# Redesigning a nanobody against an HTH arsR-type domain-containing protein

The target, an HTH arsR-type domain-containing protein: MAVDQHPLKEVTLKIRELGLCSAIPPIQDIDKTLHLPSESLENPLKLLRSVLEPTRFKILYLLHQSPLPTCVIAYILKQDRTLISHHLTKLMELNLVEVKRVKRFNIYSLTERGTTIVGKVLELFKEITHPPEV

The starting nanobody, numbered sequentially along its chain: QVQLQESGGGLVQAGGSLRLSCAVSGSISRFPFMDWYRQAPGKQRELVASLSLGGIAKYADSVKGRFTITRDNAKNTVYLQMNSLKPEDTAVYYCHAFDLTIGGTIIPLHYWGQGTQVTVSS

Predicted complex (target, then binder):
């Protein structure tokens, strides 16, 4: 059922049998076997979806610039404090954000892992929105 | 709108040095990346050096060990120190800033300078 390997010779025979293409597709290397790891991909994709959630990414971007308490984050993002606190909890569960008590405030900051991941996402944003060199 | 102005280009002998400056009309500490690009005649514009907010510098392979990108946040200026110049370094050099606006929608913004000519003679 969940097959990780897809030999293109067998796939093209099955496509012809099922009538899925109107003609035999031009495959560059028909002897190649494609690999699609089904289960090992879910955990990294879930992490990326969580980081790229718009409110969570905005929180991460603010913390990339400065440690902040919840009330400041909520004010800047124009969001409810309870919602921001929920997002911060999720980010701490992912080990992207940490908290320290400073006087009477809980001050949130990026972990080393969080700093690295936010930096790489920002690099990706720059690349996506800038034409690649030919 | 943010404006970038390059200076410091010119004619230099092979093996020589130049320092390019990019004056920015706003605070450079807000930009996730400040970059230098170059474009030689008949070629595509290419990334030469990139400097992140965290101070991480990255370089094209062709310039590693010879070029250094730095910034002065107090002067809102980014520099490219170019040493051991070669004729193949001849190009127009562009300052570039990447920004990210955060509001209802996350919008990437790219700001470009007008460029400064660097000519390396053999």
């Amino acid at each position: 059922m969940a097959v990780d390997q897809h030999p293109l010779k067998e796939v093209t025979l099955k496509i012809r049998e099922l009538g899925l293409c109107s003609a035999i597709p031009p495959i560059q290397d028909i002897d190649k076997t494609l690999h699609l790891p089904s289960e090992s991909l879910e955990n990294p994709l879930k992490l990326l979806r969580s980081v790229l959630e718009p409110t969570r990414f905005k929180i991460l971007y603010l913390l990339h610039q400065s440690p902040l308490p919840t009330c400041v984050i909520a004010y800047i993002l124009k969001q409810d404090r309870t919602l921001i606190s929920h997002h911060l909890t999720k980010l701490m569960e992912l080990n992207l954000v940490e908290v320290k008590r400073v006087k009477r405030f809980n001050i949130y900051s990026l972990t080393e892992r969080g700093t690295t991941i936010v930096g790489k996402v920002l690099e990706l944003f720059k690349e996506i929105t800038h034409p690649p060199e030919v | 709108q943010v404006q970038l102005q390059e200076s410091g280009g010119g004619l230099v002998q092979a093996g020589g040095s130049l320092r390019l400056s990019c004056a920015v009309s706003g605070s450079i500490s807000r930009f996730p990346f400040m970059d230098w690009y170059r474009q030689a005649p008949g070629k595509q514009r290419e990334l030469v050096a990139s400097l992140s907010l965290g101070g991480i510098a990255k370089y094209a392979d062709s310039v590693k060990g010879r070029f250094t990108i730095t910034r002065d946040n107090a002067k809102n200026t980014v520099y490219l120190q170019m040493n051991s110049l070669k004729p193949e370094d001849t190009a127009v050099y562009y300052c570039h800033a990447f920004d990210l606006t955060i509001g209802g929608t996350i919008i990437p913004l790219h700001y470009w300078g007008q460029g400064t000519q660097v000519t390396v003679s053999s």

All structures and binding outcomes here were computed from models of the complex, not measured.

## Step 1: Phe98→Ile

On this prediction, Phe98→Ile in the binder's CDR3 would make binding much weaker. The ring had rested against the target's Phe125 and Lys126, and with isoleucine the binder could not be placed reliably. A smaller, branched side chain probably could not cover that surface.

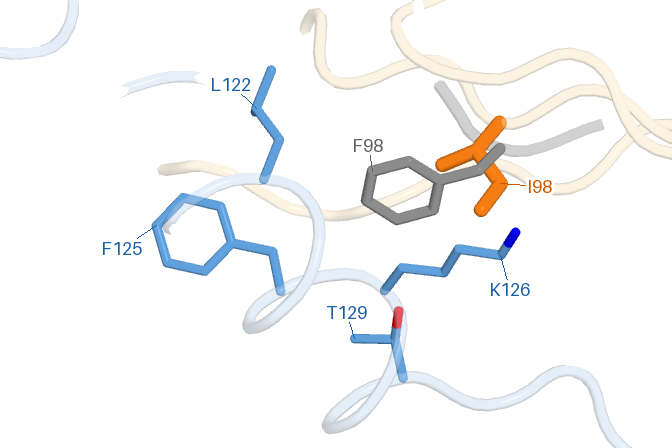
Phe98→Ile beside target Phe125 and Lys126, with the old side chain gray, the new one orange and target residues blue. Dashes in these pictures mark polar contacts in a single prediction; a bond that most other predictions lack is treated as absent in the text.

## Step 2: Phe33→Tyr

With Phe33→Tyr in CDR1, the modelled binder underperformed the best design so far, still the starting sequence. Phe33 had lain against the target's Leu122, Glu123 and Lys126. No dependable arrangement emerged for tyrosine, whose hydroxyl may have been hard to accommodate against that helix.

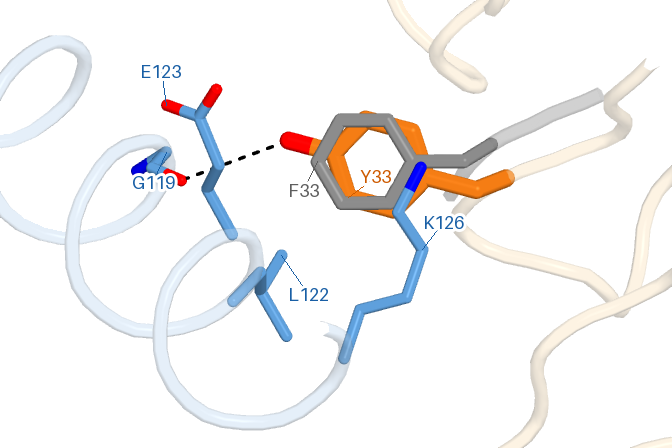
Phe33→Tyr with target Leu122, Glu123 and Lys126.

## Step 3: Pro32→Ser, Leu100→Glu and Gly104→Asn

When Pro32→Ser in CDR1 and Leu100→Glu and Gly104→Asn in CDR3 were introduced, the predicted complex was much weaker, and its geometry uncertain. Pro32 had touched target Tyr61, Leu100 had nestled among target Phe57, Tyr61 and Phe125, and Gly104 had grazed target Lys58. A carboxylate among those rings seemed the likeliest problem, though it was not tested alone.

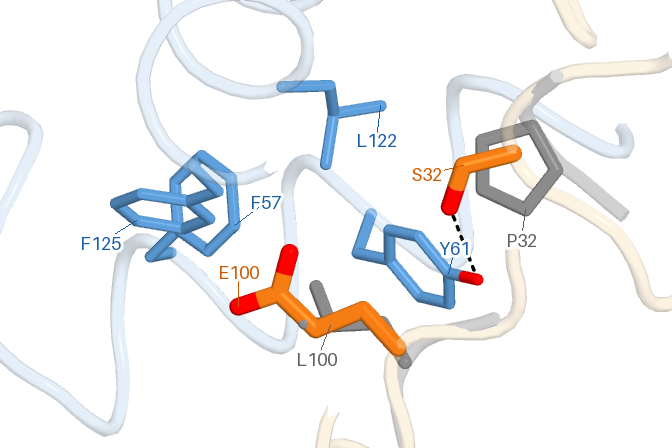
Leu100→Glu and Pro32→Ser with target Phe57, Tyr61 and Phe125.

## Step 4: Ile102→Leu

Ile102→Leu in CDR3 was predicted to leave binding about the same, and it was not kept. Leucine retained the contact with target Tyr61 but lost that with target Lys58, while framework Arg45 gained a salt bridge to target Glu133. Either hydrophobic isomer apparently served here.

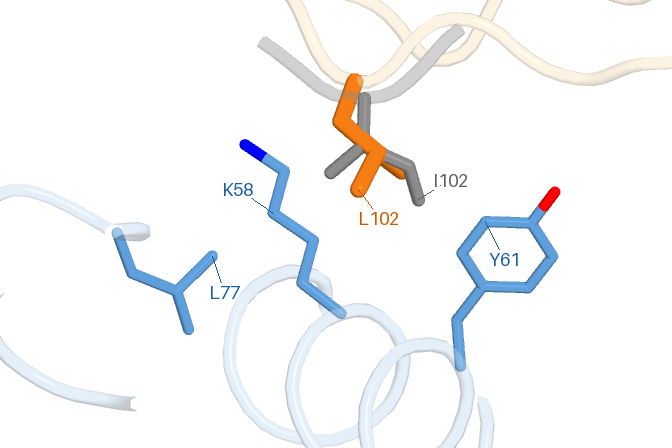
Ile102→Leu with target Lys58, Tyr61 and Leu77.

## Step 5: Asp35→Gly, Leu53→Lys and Ile106→Phe

With Asp35→Gly, Leu53→Lys and Ile106→Phe, one in each CDR, the binder was expected to fall short of the best design so far. Asp35 had formed a salt bridge with target Lys126, Leu53 had brushed target His64, and Ile106 had leaned on target Lys58. Losing the charge pair plausibly hurt, but the variant had no trustworthy placement and the three effects could not be separated.

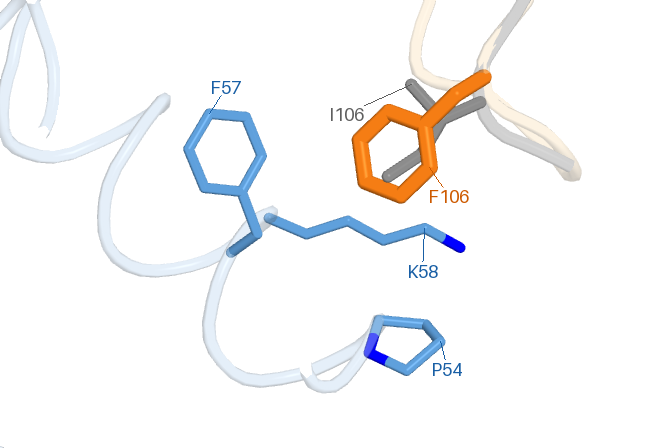
Ile106→Phe with target Pro54, Phe57 and Lys58.

## Step 6: Asp35→Trp, Phe98→Trp and Leu100→Trp

Once Asp35→Trp, Phe98→Trp and Leu100→Trp were made in the binder, the computed complex was far weaker. The original residues had together engaged the target's Phe57, Tyr61, Phe125 and Lys126. No convincing fit remained, perhaps because three indoles crowded this patch while also eliminating the salt bridge.

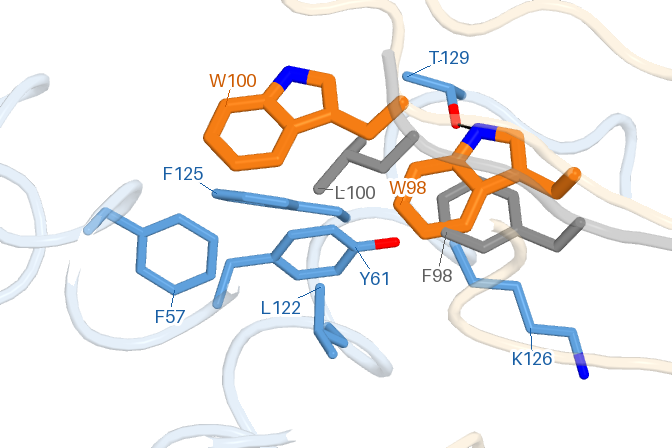
Leu100→Trp and Phe98→Trp with target Phe57, Tyr61, Phe125 and Lys126.

## Step 7: Phe33→Leu

By this prediction, Phe33→Leu would weaken binding, so the starting design still stood. The model no longer settled on a position for the binder. In this background, leucine may have been a poor substitute for the flat ring against target Leu122, Glu123 and Lys126.

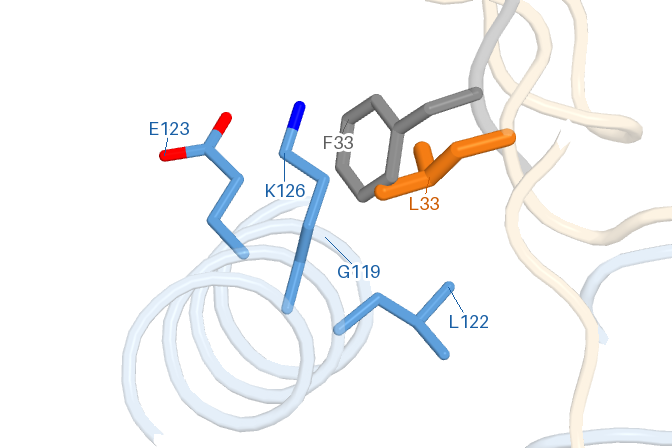
Phe33→Leu with target Leu122, Glu123 and Lys126.

## Step 8: Gly54→Arg

With Gly54→Arg in CDR2, the binder was predicted to outbind the best design so far, and the change was carried forward. Glycine had made no lasting contact. Arginine lay against the target's His64 and Thr115, hydrogen bonding to the His64 backbone and to Thr115, while neighbouring binder Leu53 settled onto His64. The long side chain, tipped with hydrogen-bond donors, seemed to extend the interface.

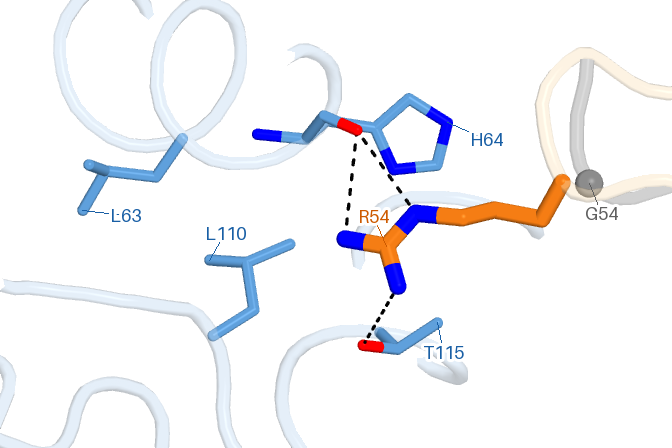
Gly54→Arg with target Leu63, His64 and Thr115.

## Step 9: Thr105→Pro

When Thr105→Pro was added in CDR3, the modelled complex was tighter, and this too was kept. Neither residue made steady contact with the target. A backbone hydrogen bond to target Lys58 shifted from binder Gly103 to Ile102, and framework Gln44 lost touch with target Glu133. Proline restricts the backbone and may have favored a useful loop shape.

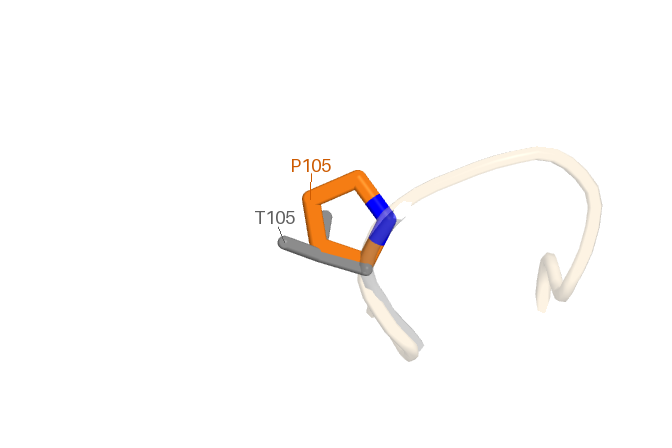
Thr105→Pro, with no target residue close enough to draw.

## Step 10: Ala57→Thr, Thr101→Asp and Leu109→Glu

Ala57→Thr in CDR2, together with Thr101→Asp and Leu109→Glu in CDR3, was predicted to strengthen binding, and all three were retained. None of these positions consistently touched the target before or after, so the contacts did not explain the gain.

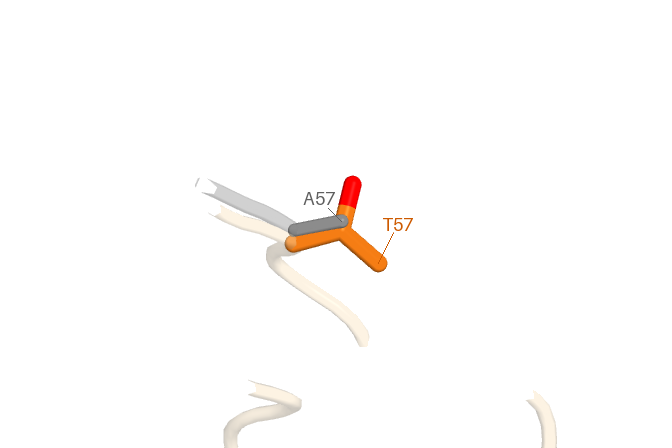
Ala57→Thr, with no target residue near enough to show.

## Step 11: Phe33→Ile, Arg54→Phe and Ile106→Asn

Carrying Phe33→Ile, Arg54→Phe and Ile106→Asn, the modelled binder fell far behind the best design so far and had no well-defined placement. Phenylalanine could not replace Arg54's hydrogen bonds to target Thr115 and the backbone of Leu63 and His64. The ring against target Leu122, Glu123 and Lys126 was also gone, and a polar amide replaced the isoleucine on target Phe57 and Lys58. Any of these could have contributed.

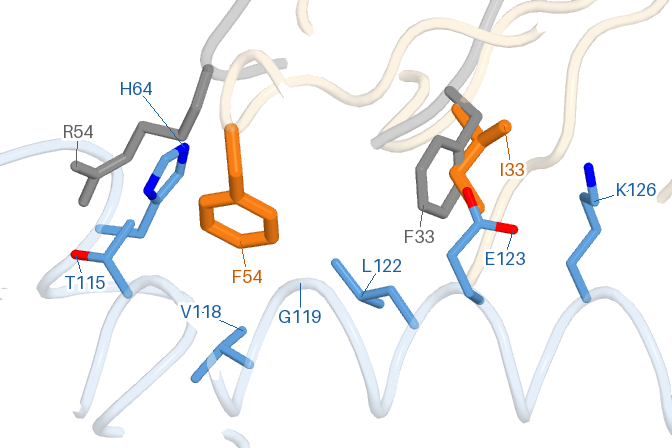
Arg54→Phe and Phe33→Ile with target His64, Thr115, Leu122, Glu123 and Lys126.

## Step 12: Phe33→Leu, Ser50→Leu and Asp99→Leu

When Phe33→Leu, Ser50→Leu and Asp99→Leu were introduced, one per CDR, the predicted complex was about as tight as before, and they were not adopted. Leu33 kept the ring's three partners. Position 50 traded a hydrogen bond to target Lys126 for packing against Glu123, and position 99 lost its hydrogen bond to target Tyr61.

Meanwhile, framework Tyr37 gained a hydrogen bond to target Lys126. Such gains may have offset the losses, but the tolerance for Leu33, absent in step 7, could have come from its companions or from the changes kept since.

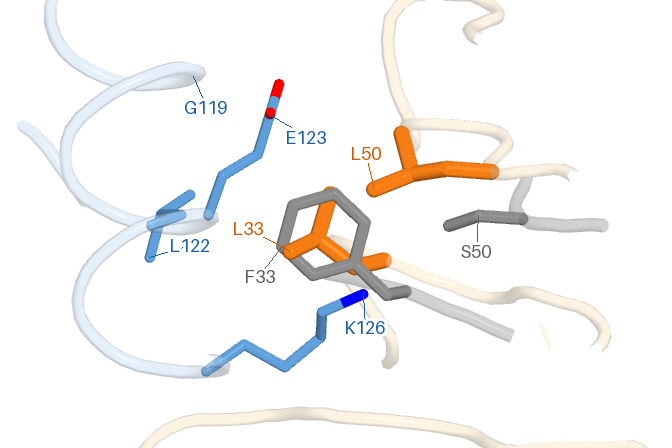
Phe33→Leu and Ser50→Leu with target Leu122, Glu123 and Lys126.

## Step 13: Gly104→Arg

On this prediction, Gly104→Arg in CDR3 would make binding weaker. The glycine backbone had by now been hydrogen bonding to target Lys58, whereas arginine brought a positive charge close to that lysine. Binder Ile102 also lost its backbone bond there, suggesting that repulsion had disturbed the loop.

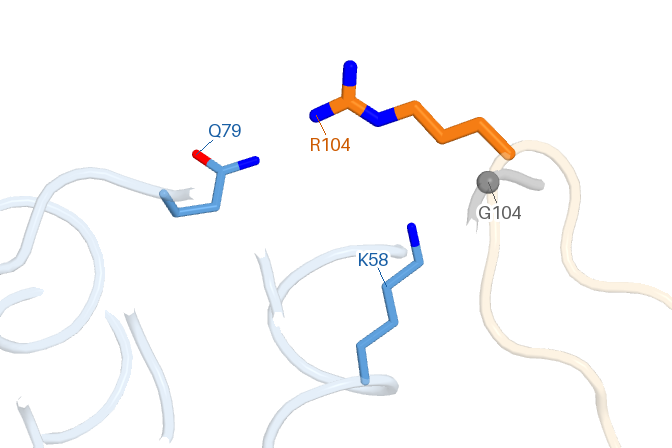
Gly104→Arg with target Lys58 and Gln79.

## Step 14: Ile102→Arg

With Ile102→Arg in place, the binder was computed to bind far less well than the best design so far. Isoleucine had fitted against target Lys58, Tyr61 and Leu62, with a backbone hydrogen bond to the lysine. Arginine instead hydrogen bonded to target Gln65, apparently poor compensation for the nonpolar packing that leucine had partly preserved in step 4.

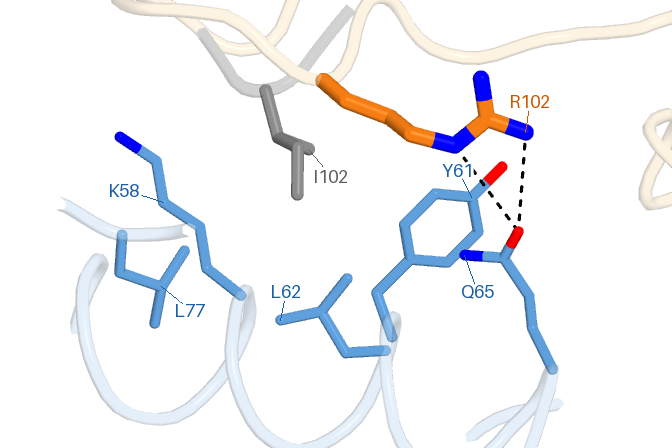
Ile102→Arg with target Lys58, Tyr61, Leu62 and Gln65.

## Step 15: Asp35→Tyr, Leu100→Gly and Gly104→Thr

After Asp35→Tyr, Leu100→Gly and Gly104→Thr were made in the binder, the predicted complex was much weaker and lacked a reliable structure. The changes removed the charge paired with target Lys126, deleted the side chain among target Phe57, Tyr61, Leu122 and Phe125, and added bulk beside target Lys58. Each was plausibly costly, but none was isolated.

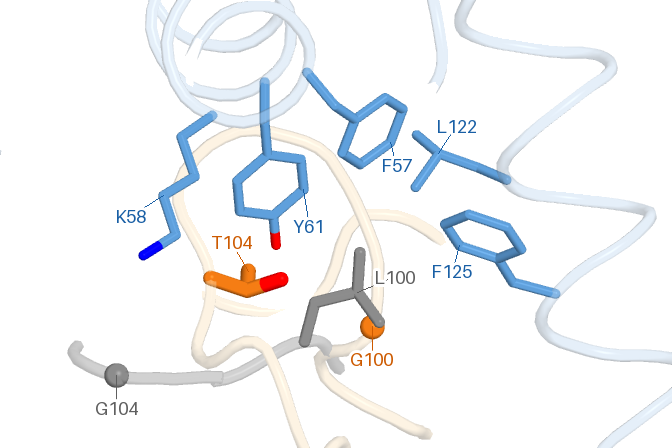
Leu100→Gly and Gly104→Thr laid onto the earlier design's pose, with target Phe57, Lys58, Tyr61 and Phe125.

## Step 16: Arg54→Lys

Arg54→Lys in CDR2 was expected to make little difference to binding, so arginine stayed. Lysine still lay against target His64 and Thr115 and bonded to the His64 backbone, though the hydrogen bonds to Leu63 and Thr115 were lost. A long, positively charged donor seemed sufficient.

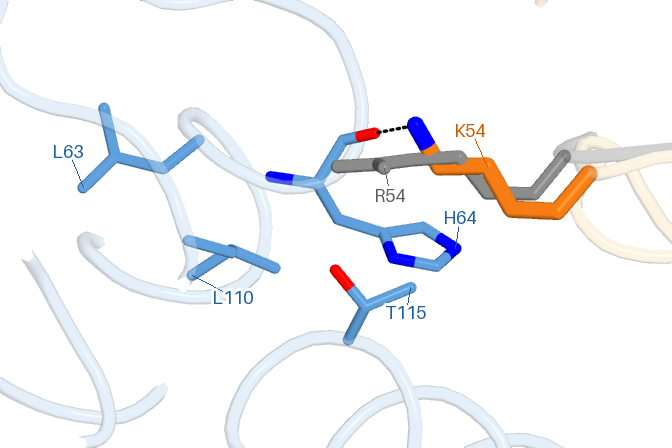
Arg54→Lys with target Leu63, His64 and Thr115.

## Step 17: Phe98→Leu

With Phe98→Leu, the modelled binder greatly underperformed the best design so far. Leucine still touched target Lys126 but no longer reached Phe125, and binder Asp99 lost its hydrogen bond to target Tyr61. New contacts elsewhere did not compensate. Together with step 1, this suggested that the site needed the ring's reach and shape as well as hydrophobicity.

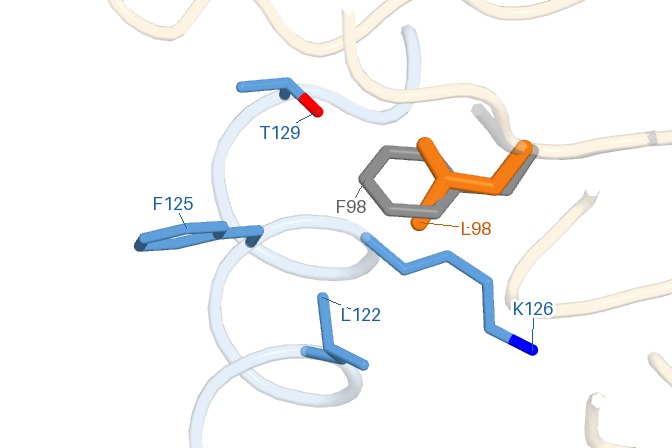
Phe98→Leu with target Phe125 and Lys126.

## The resulting design

The best design overall came from step 10 and carried Gly54→Arg, Ala57→Thr, Thr101→Asp, Thr105→Pro and Leu109→Glu. It was predicted to bind far better than the start, with moderate confidence in the modelled interface.

Its sequence: QVQLQESGGGLVQAGGSLRLSCAVSGSISRFPFMDWYRQAPGKQRELVASLSLRGITKYADSVKGRFTITRDNAKNTVYLQMNSLKPEDTAVYYCHAFDLDIGGPIIPEHYWGQGTQVTVSS

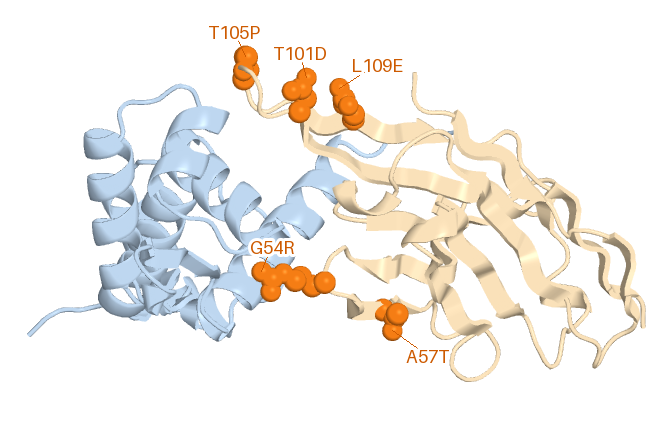
The whole final complex, with the target pale blue, the binder pale orange and side chains that differ from the start as orange spheres.

## What this target wants from a binder

The predictions favored a hydrophobic core, with the binder's Phe98 against target Phe125, Leu100 among the target's aromatic rings, and isoleucine or leucine at 102 against target Tyr61. Phenylalanine was the safest choice at binder position 33, although leucine was tolerated in one combination. Asp35 paired with target Lys126, but like Leu100 it was only changed alongside other residues, so its importance remained an inference.

Around that core, the models favored arginine or lysine at binder position 54, reaching target His64 and Thr115. They also favored Pro105 and, as a group, Thr57, Asp101 and Glu109, all without steady target contacts. They argued against isoleucine or leucine at 98, tyrosine at 33, and arginine at 102 or 104, near the target's Lys58.